Researcher: The target is the replication initiator protein of an unclassified Microviridae member, possibly just one domain of it: MCLFPQPARLDDLSGRLKFDHHGNFKIPCGKCSECISKRALEWATRARHEISCHRENSFITLTYDNDNLPSIFLVKIEFQKFLKRLRKKLKRPIRYMVSHEYGSRTFRPHHHFILFGYNPSNQIFLKKTSKGESLFTSPEINSLWNKGFHSIGTANERTAYYIASYSLKGKKHNLTDPITGELVTVSDCMDVSKRPAIGYNFFLKNYQQLLDSNSILPRYYLKKLQSIYPDLYEQYENDRTLKFKTRSSHEIYAKYIIDESKSSQASEFREYEPEVLKESTHKKSRLLNNRDEYHRIKQSKGD

The starting design is a 78-residue minibinder: DDDDDFENYTEEELEILKYVVLAMIFAKKLGITELMDVYYYVQEFARENGFDTSDEETHKVIMDFYIKLYFDGGYLLN

The predicted pose of the binder on its target:
């Protein structure tokens, strides 16, 4: 939930809630860690759904070398020019989700984006990240981007979360424009393909499966559910909070794991948890599931 | 971003990590798989175990651990 809900009033002209110190309603602030996290998670979810509608997808980063730094005001246009060249090469539309990062202390823009329905050909291994992800380059991208460097990675829920996180923080930067010499205040920003919105086609095809799973839906899907299937919207709002209550985890936690082990086993969990994170991503389920889950379940049944 | 070394975390932050891991283990056992659902489960679990999830610094620490464990930990390795 929003950490700092703001007072609001129903605006008679627009019929929408607007910030008002004297208002009787509370709306999300949009700036706190919870608001930013929720929106980033929602974008990641919608992007994952859009990805599933395409046979191939890619995550691309474009950067600039020193000789090709644009005016700050032209950064977004340079990305759109890249897309225009790509669409002309492919002779079809391409949908995207992009973050434009301007840089913190020195101006060096980065475009981090997912292209839905496209993965460059002839990829050449570039490096592994500290997280073990492989990055590539492609002559295809080189032919379309002559302003600097690029990398190609995997488009997935993680990379979509990354894209959204950069821009939703709203951090402002004071940067010198390399062309005009002006000091400009600019914020990192996100842009997405519209008509249809990201994840719309997935929602139309799968809304019943989403409801049957009782999953928390992104706000965009809730708006569509409410407008198209208002009965299902009311049902979703009534059911969602009861199914994922911590009561069952509370019972497990209080009965077996935390209350019983607060002294000595708390130390053991700390050692275990750092090891789990260090082993990260690729192999941890075997260690967690085979040793700790089995023993904990066996003990929790009170044999 | 380069700070994946848990040795630099405070005692309180390590305690938060313990409960985030436990919450995710329980969520997996309950069959909760979706990113948003697991996130809210983790938040509720932390609150019920004495962490002030309305405190922005506490929420940021929970979120940082959750994202690392969900994606880098492969949601406890599938």
């Amino acid at each position: 939930m929003c950490l700092f809900p703001q007072p609001a009033r129903l605006d008679d002209l627009s019929g929408r809630l607007k910030f008002d110190h004297h208002g009787n309603f509370k709306i999300p602030c949009g700036k706190c860690s919870e608001c930013i996290s929720k929106r980033a998670l929602e974008w990641a979810t919608r992007a994952r759904h859009e990805i599933s509608c395409h046979r191939e997808n890619s995550f691309i980063t474009l950067t600039y070398d020193n000789d090709n730094l644009p005016s700050i005001f032209l950064v977004k246009i340079e990305f759109q020019k890249f897309l225009k060249r790509l669409r002309k090469k492919l002779k079809r539309p391409i949908r995207y989700m992009v973050s434009h990062e301007y840089g913190s202390r020195t101006f060096r823009p980065h475009h981090h984006f997912i292209l839905f329905g496209y993965n460059p050909s002839n990829q050449i291994f570039l490096k592994k990240t500290s997280k073990g992800e492989s990055l590539f380059t492609s002559p295809e991208i080189n032919s379309l981007w002559n302003k600097g460097f690029h990398s190609i990675g995997t488009a997935n829920e993680r990379t979509a979360y990354y894209i959204a996180s950069y821009s939703l923080k709203g951090k402002k930067h004071n940067l010198t424009d390399p062309i005009t010499g002006e000091l400009v205040t600019v914020s990192d920003c996100m842009d997405v393909s519209k008509r249809p919105a990201i994840g719309y086609n997935f929602f139309l095809k799968n809304y019943q499966q989403l409801l049957d799973s009782n999953s928390i839906l992104p706000r965009y899907y809730l708006k569509k559910l409410q407008s198209i299937y208002p009965d299902l919207y009311e049902q979703y709002e009534n059911d969602r909070t009861l199914k994922f209550k911590t009561r069952s985890s509370h019972e497990i936690y209080a009965k077996y794991i935390i209350d019983e082990s607060k002294s000595s086993q708390a130390s053991e969990f700390r050692e275990y948890e750092p090891e789990v994170l260090k082993e990260s991503t690729h192999k941890k389920s075997r260690l967690l599931n085979n040793r700790d889950e089995y023993h904990r379940i066996k003990q929790s049944k009170g044999d | 971003d380069d700070d994946d070394d848990f040795e630099n975390y405070t005692e309180e932050e390590l305690e938060i990590l313990k409960y985030v891991v436990l919450a995710m283990i329980f969520a997996k056992k309950l069959g909760i798989t979706e990113l948003m659902d697991v996130y809210y489960y983790v938040q509720e679990f932390a609150r019920e175990n004495g962490f002030d999830t309305s405190d922005e610094e506490t929420h940021k620490v929970i979120m940082d651990f959750y994202i690392k464990l969900y994606f880098d930990g492969g949601y406890l390795l599938n």

Where does it sit?

Modeller: Its second and third helices lie against the target's helical residues Ser33, Glu34, Ser37, Leu41, Glu157, Arg158 and Tyr161, and reach the loop around Ile216. Its first helix meets target Ile257 and Ile258. All structures and outcomes here are computed predictions about the interface, not measurements.

Researcher: The first step changes binder phenylalanine 6 to leucine, in a loop, and methionine 63 to phenylalanine, in helix 3. What happens?

Modeller: Predicted affinity increases, and both changes carry forward. Leu6 gives up a contact with target Leu277, while Phe63 keeps methionine's target neighbours, Ser37, Leu41 and Tyr161. A ring may fill that space better, but the binder also shifts and helix 1 finds new partners, so the cause is uncertain.

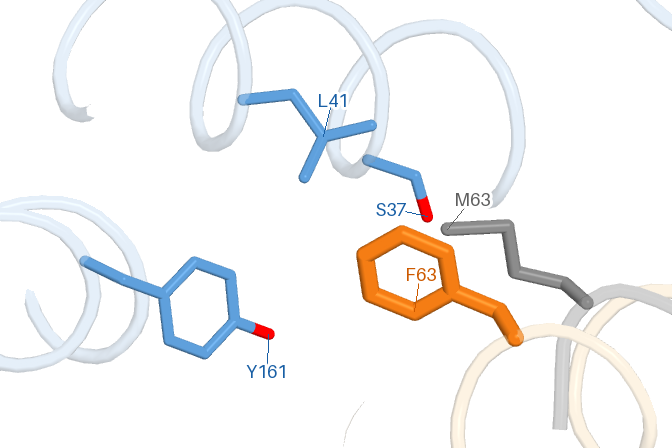
Methionine 63 to phenylalanine beside target Ser37, Leu41 and Tyr161, with the old side chain gray, the new one orange and target residues blue. Here and below, any dashes link polar atoms that lie close in one sampled model; a bond that most other predictions lack is treated as absent in the text.

Researcher: What about lysine 18 to histidine in helix 1, with phenylalanine 71 to serine in helix 3?

Modeller: That greatly underperforms the best design so far in silico. Phe71 lies against target Glu157, Arg158 and Tyr161, whereas serine holds no lasting contact. The binder sits differently, with position 18 leaving target Leu277 for Leu74 and Lys81. Losing the ring plausibly removes an anchor.

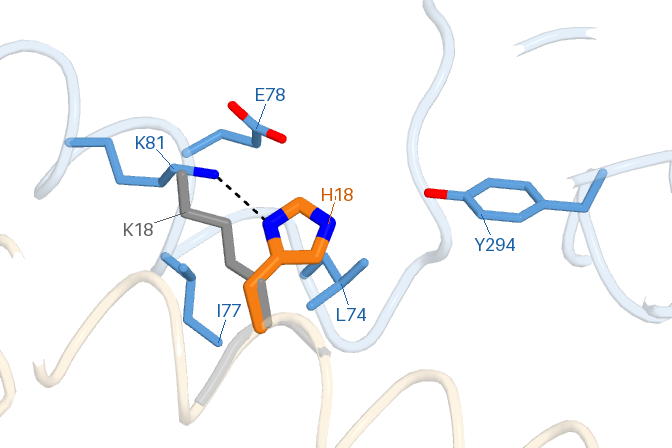
Lysine 18 to histidine near target Leu74 and Lys81, with the old binder overlaid on the new pose.

Researcher: And glutamate 56 to histidine with isoleucine 67 to tyrosine, both in helix 3?

Modeller: Predicted affinity decreases sharply. His56 still reaches target Leu3 and Ser33, and Tyr67 still meets target Tyr161. However, the binder moves, and its Tyr39 and His59 lose hydrogen bonds to target Glu34 and Ser33, respectively. The new rings may disturb how the helix sits.

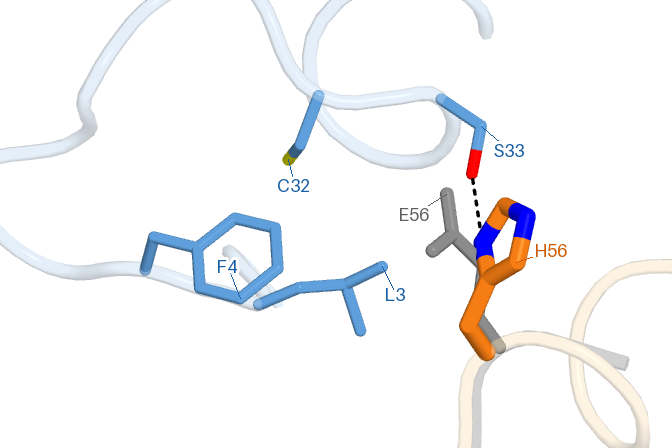
Glutamate 56 to histidine beside target Leu3 and Ser33.

Researcher: How does isoleucine 67 to leucine fare with phenylalanine 71 to glutamine?

Modeller: The pair is predicted to weaken binding greatly. Both original side chains touch target Tyr161, and the variant cannot be placed reliably, so its contacts are unknown. Replacing a broad hydrophobic ring with a polar amide is a likely cost, though leucine may contribute.

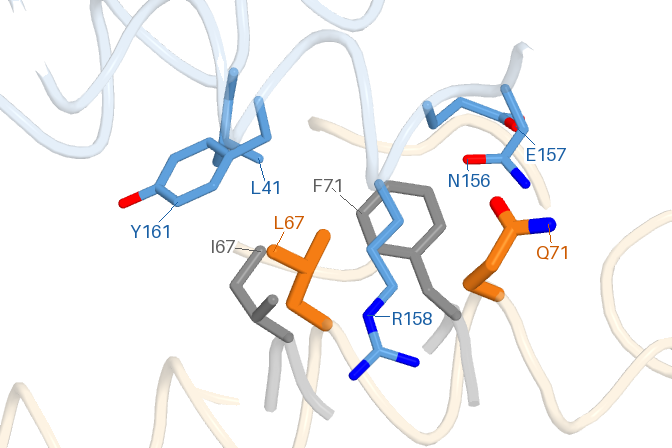
Isoleucine 67 to leucine and phenylalanine 71 to glutamine near target Glu157, Arg158 and Tyr161.

Researcher: Suppose helix 3 takes histidine 59 to arginine and aspartate 72 to glutamate.

Modeller: The design underperforms in silico. His59 hydrogen-bonds to target Ser33 and Glu34, while arginine only pairs with Glu34. Asp72 forms salt bridges to target Lys131 and Arg158, while glutamate keeps just the first. Complementary charge seems insufficient without suitable length and shape.

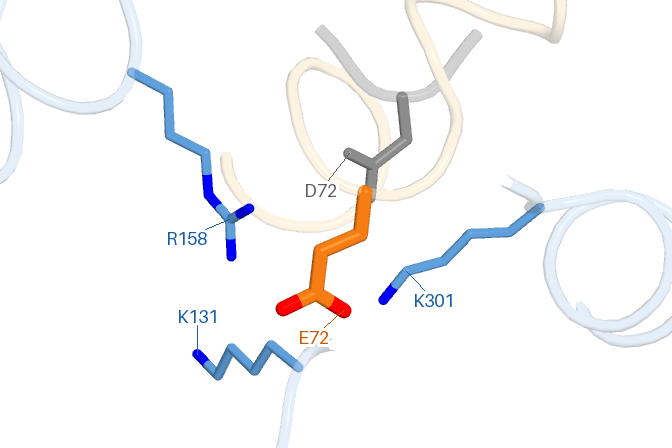
Aspartate 72 to glutamate beside target Lys131 and Arg158.

Researcher: What comes of leucine 35 to proline in helix 2, with phenylalanine 51 to leucine in a loop?

Modeller: Predicted affinity decreases. Leu35 touches target Leu41 and Glu157, but proline retains only Glu157. Position 51 has no stable target partner either way. The lost hydrophobic contact or proline's constrained backbone may be responsible, and helix 1 also sheds contacts as the binder shifts.

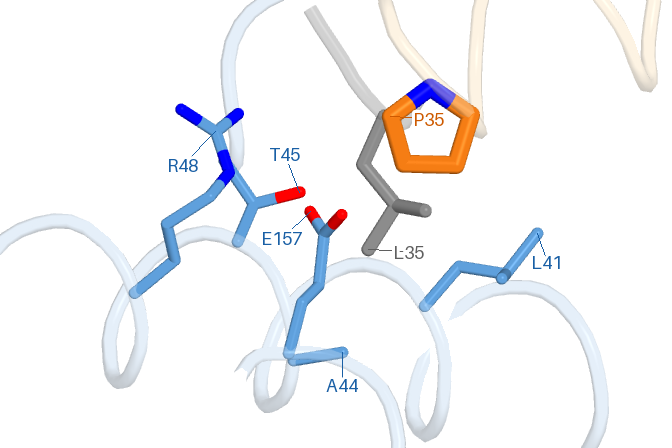
Leucine 35 to proline near target Leu41, Ala44 and Thr45.

Researcher: And leucine 22 to serine in helix 1, with isoleucine 67 to valine?

Modeller: Predicted affinity is about the same, so neither change is kept. Ser22 lets go of target Leu277, while the smaller Val67 still reaches target Tyr161. Binder Asp37 and Glu48 gain hydrogen bonds to target Ser215 and Ser248, which may offset any loss.

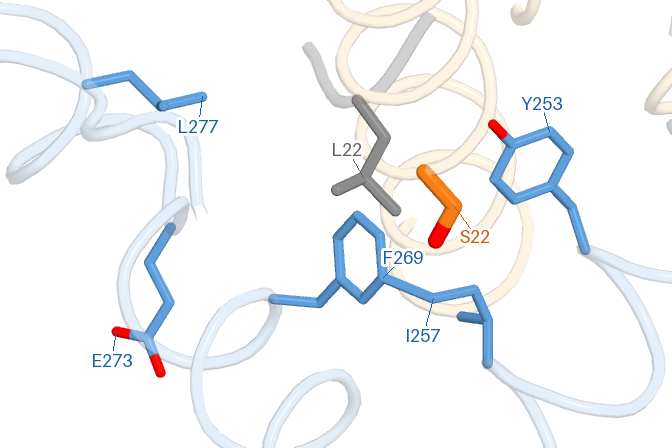
Leucine 22 to serine near target Tyr253, Phe269 and Leu277.

Researcher: What does phenylalanine 71 to glutamate do alongside aspartate 72 to glutamine?

Modeller: It underperforms by a wide margin in silico, with no dependable placement. The changes remove both the ring and the charge that pairs with target Lys131 and Arg158. A new carboxylate near target Glu157 could also be repelled.

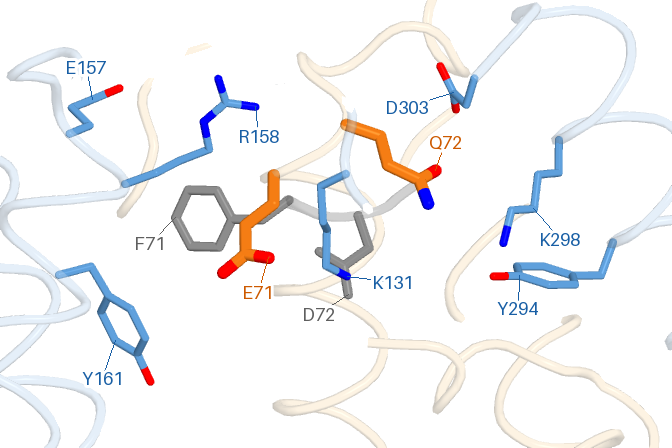
Phenylalanine 71 to glutamate and aspartate 72 to glutamine near target Lys131, Glu157, Arg158 and Tyr161.

Researcher: And phenylalanine 71 to aspartate, with leucine 76 to phenylalanine in a loop?

Modeller: Predicted affinity decreases steeply, and the binder's position is again uncertain. Leu76 has no persistent target contact to lose, which points toward position 71. A short, charged aspartate is probably a poor substitute for a ring against target Tyr161.

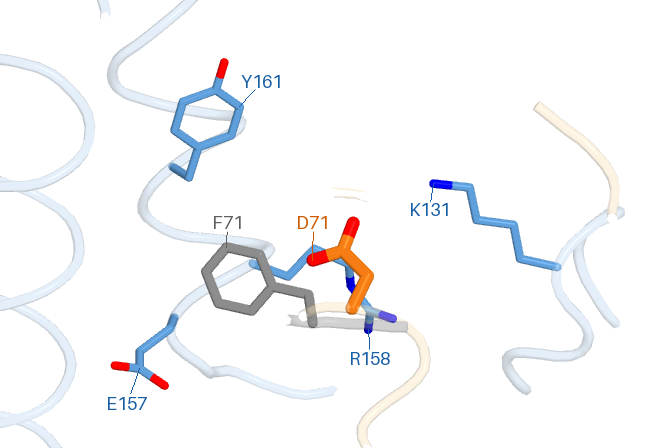
Phenylalanine 71 to aspartate near target Glu157, Arg158 and Tyr161.

Researcher: How about leucine 22 to tryptophan, with glutamate 34 to glutamine in the loop before helix 2?

Modeller: Predicted binding is essentially unchanged, and the best design so far stands. Position 22 trades target Leu277 for Pro274, and binder position 34 replaces its salt bridge to target Arg48 with a hydrogen bond. Since both serine and tryptophan are tolerated, position 22 appears permissive.

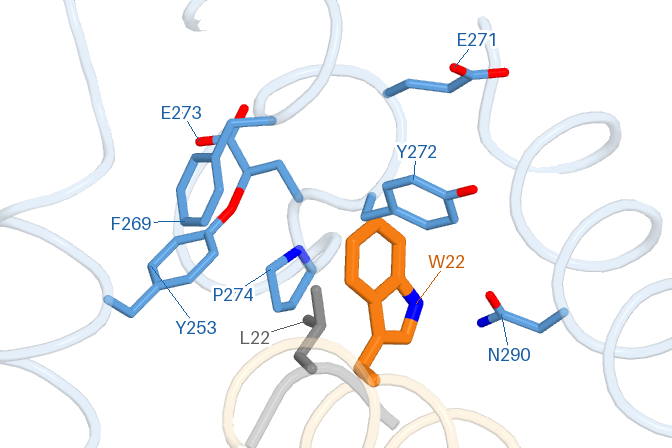
Leucine 22 to tryptophan near target Tyr272 and Pro274.

Researcher: What follows from phenylalanine 26 to methionine in helix 1, with serine 54 to valine in a loop?

Modeller: This step performs about equally in silico and is not carried forward. Phe26 touches target Ile252, Tyr253 and Phe269, while methionine meets Tyr253 and Ala254. Position 54 only grazes target Leu3 in either form. A flexible hydrophobic chain seems an adequate replacement for this ring.

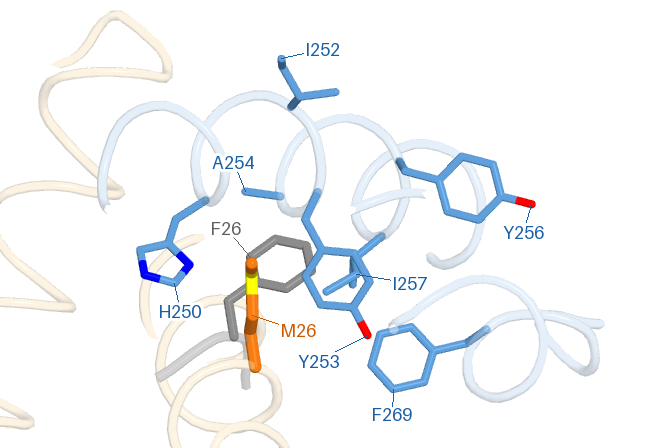
Phenylalanine 26 to methionine near target Ile252, Tyr253, Ala254 and Phe269.

Researcher: And leucine 35 to isoleucine with phenylalanine 71 to valine?

Modeller: Together they are predicted to weaken binding substantially. Ile35 preserves the contacts with target Leu41 and Glu157. Val71 reaches target Arg158 but no longer Glu157 or Tyr161, suggesting that a small hydrophobic side chain cannot span this patch.

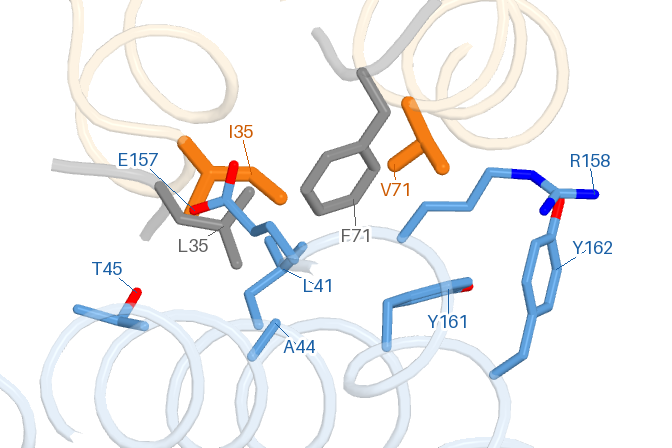
Leucine 35 to isoleucine and phenylalanine 71 to valine near target Leu41, Glu157, Arg158 and Tyr161.

Researcher: What about tyrosine 41 to phenylalanine in the binder's helix 2, with histidine 59 to tyrosine?

Modeller: This outperforms the best design so far in silico and takes its place. Binder Tyr41 merely brushes target Ser249, whereas phenylalanine, lacking the hydroxyl, settles against hydrophobic Ile252. Tyr59 still touches target Ser33 and Glu34, but hydrogen-bonds to Ser37 instead of to them. Binder Tyr66 also gains contact with target Leu41, while helix 1 loses some partners. Better hydrophobic fit and longer reach could each contribute.

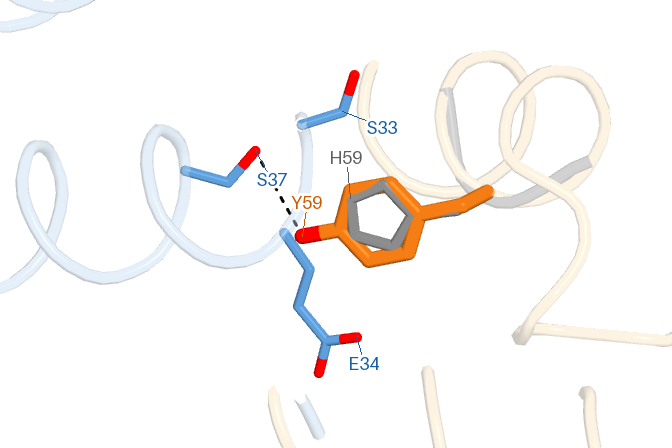
Histidine 59 to tyrosine beside target Ser33, Glu34 and Ser37, with the old binder overlaid on the new pose.

Researcher: From there, how does methionine 36 to alanine in helix 2 fare with phenylalanine 63 to isoleucine?

Modeller: Predicted affinity decreases greatly, and no trustworthy arrangement emerges. Met36 spans target Leu41, Glu42 and Pro218, and Phe63 spans target Ser37, Leu41 and Tyr161. Shrinking both probably strips hydrophobic cover from Leu41, though their effects cannot be separated.

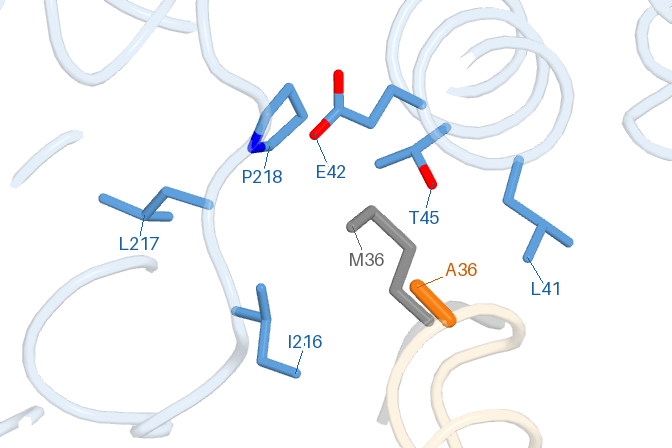
Methionine 36 to alanine near target Leu41, Glu42 and Pro218.

Researcher: And binder phenylalanine 41 to tyrosine, with lysine 60 to glutamate in helix 3?

Modeller: That underperforms heavily in silico. Tyr41 leaves target Ile252 and only skims His250, and binder Tyr66 loses target Leu41. Glu60 keeps lysine's contact with target Ser33 and adds a hydrogen bond. Lost hydrophobic contact may outweigh that bond, or the charge reversal may itself be costly.

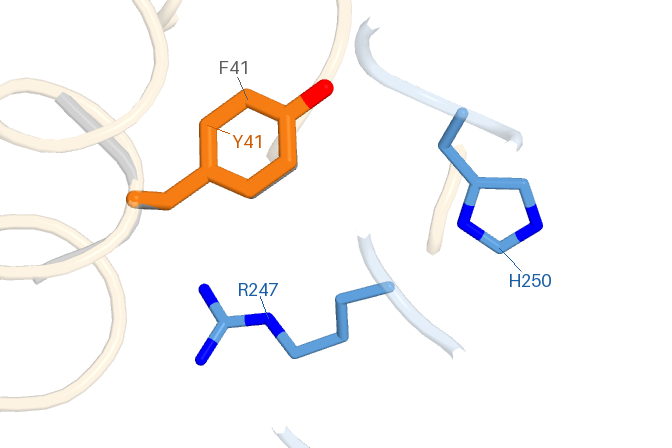
Phenylalanine 41 to tyrosine near target Arg247 and His250, with the old binder overlaid on the new pose.

Researcher: What happens with tyrosine 59 to histidine and phenylalanine 63 to methionine?

Modeller: Restoring these starting residues is predicted to weaken binding. His59 hydrogen-bonds to target Ser33 and Glu34 again but does not reach Ser37, and Met63 keeps the same neighbours as phenylalanine. Binder Tyr66 loses target Leu41. The larger rings, taken together, seem to seat helix 3 better.

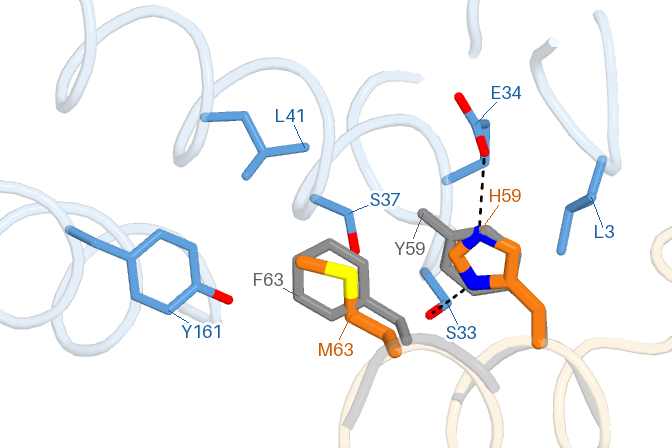
Tyrosine 59 to histidine and phenylalanine 63 to methionine near target Ser33, Ser37, Leu41 and Tyr161, with the old binder overlaid on the new pose.

Researcher: And binder phenylalanine 41 to tyrosine with phenylalanine 71 to leucine?

Modeller: Predicted affinity decreases markedly. Tyr41 exchanges target Ile252 for a hydrogen bond to His250, and binder Lys29 loses target Tyr256. Leu71 still touches target Glu157, Arg158 and Tyr161, so the contacts do not fully explain such a large drop. Leucine may fit that surface less closely than a flat ring.

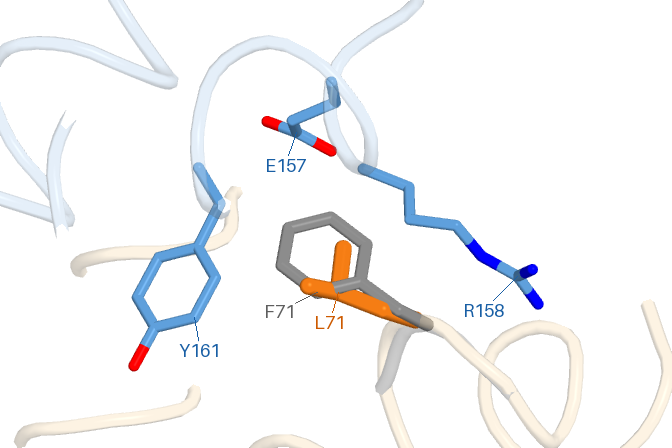
Phenylalanine 71 to leucine beside target Glu157, Arg158 and Tyr161, with the old binder overlaid on the new pose.

Researcher: Which design is best overall?

Modeller: The one combining phenylalanine 6 to leucine, tyrosine 41 to phenylalanine, histidine 59 to tyrosine and methionine 63 to phenylalanine. It far outperforms the start in silico, with a confidently predicted interface. Its sequence is: DDDDDLENYTEEELEILKYVVLAMIFAKKLGITELMDVYYFVQEFARENGFDTSDEETYKVIFDFYIKLYFDGGYLLN

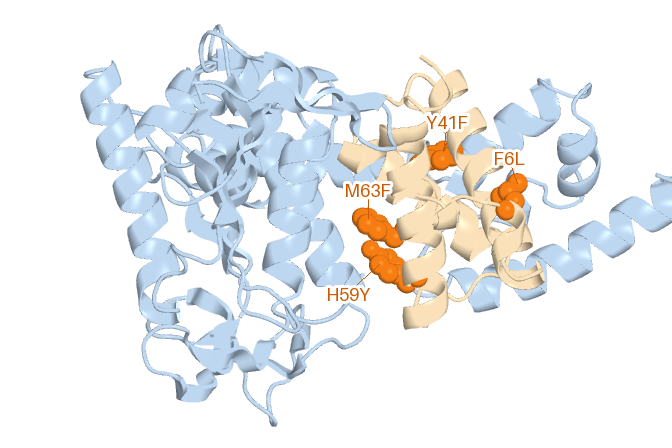
The final complex, with the target pale blue, the binder pale orange and side chains that differ from the start as orange spheres.

Researcher: What does this target want from a binder?

Modeller: The predictions favor an aromatic face on helix 3: Tyr59 reaching target Ser37, Phe63 against target Leu41 and Tyr161, and Phe71 across target Glu157, Arg158 and Tyr161. On helix 2 they favor hydrophobic side chains, with Leu35 and Met36 around target Leu41, and binder Phe41 against target Ile252. Polar contacts accompany these, notably the short, acidic Asp72 pairing with target Lys131 and Arg158, and Glu56 bonding to target Ser33.

Because the changes come in pairs, each position's role is an inference. Binder positions 22, 26, 34 and 54 appear tolerant, and position 67 accepts valine. The predictions argue against proline at 35, a hydroxyl on the ring at 41, and shrinking 36 and 63 together. Most consistently, they favor keeping Phe71, since every step that replaces it, whether with a polar, acidic or aliphatic residue, greatly lowers predicted affinity.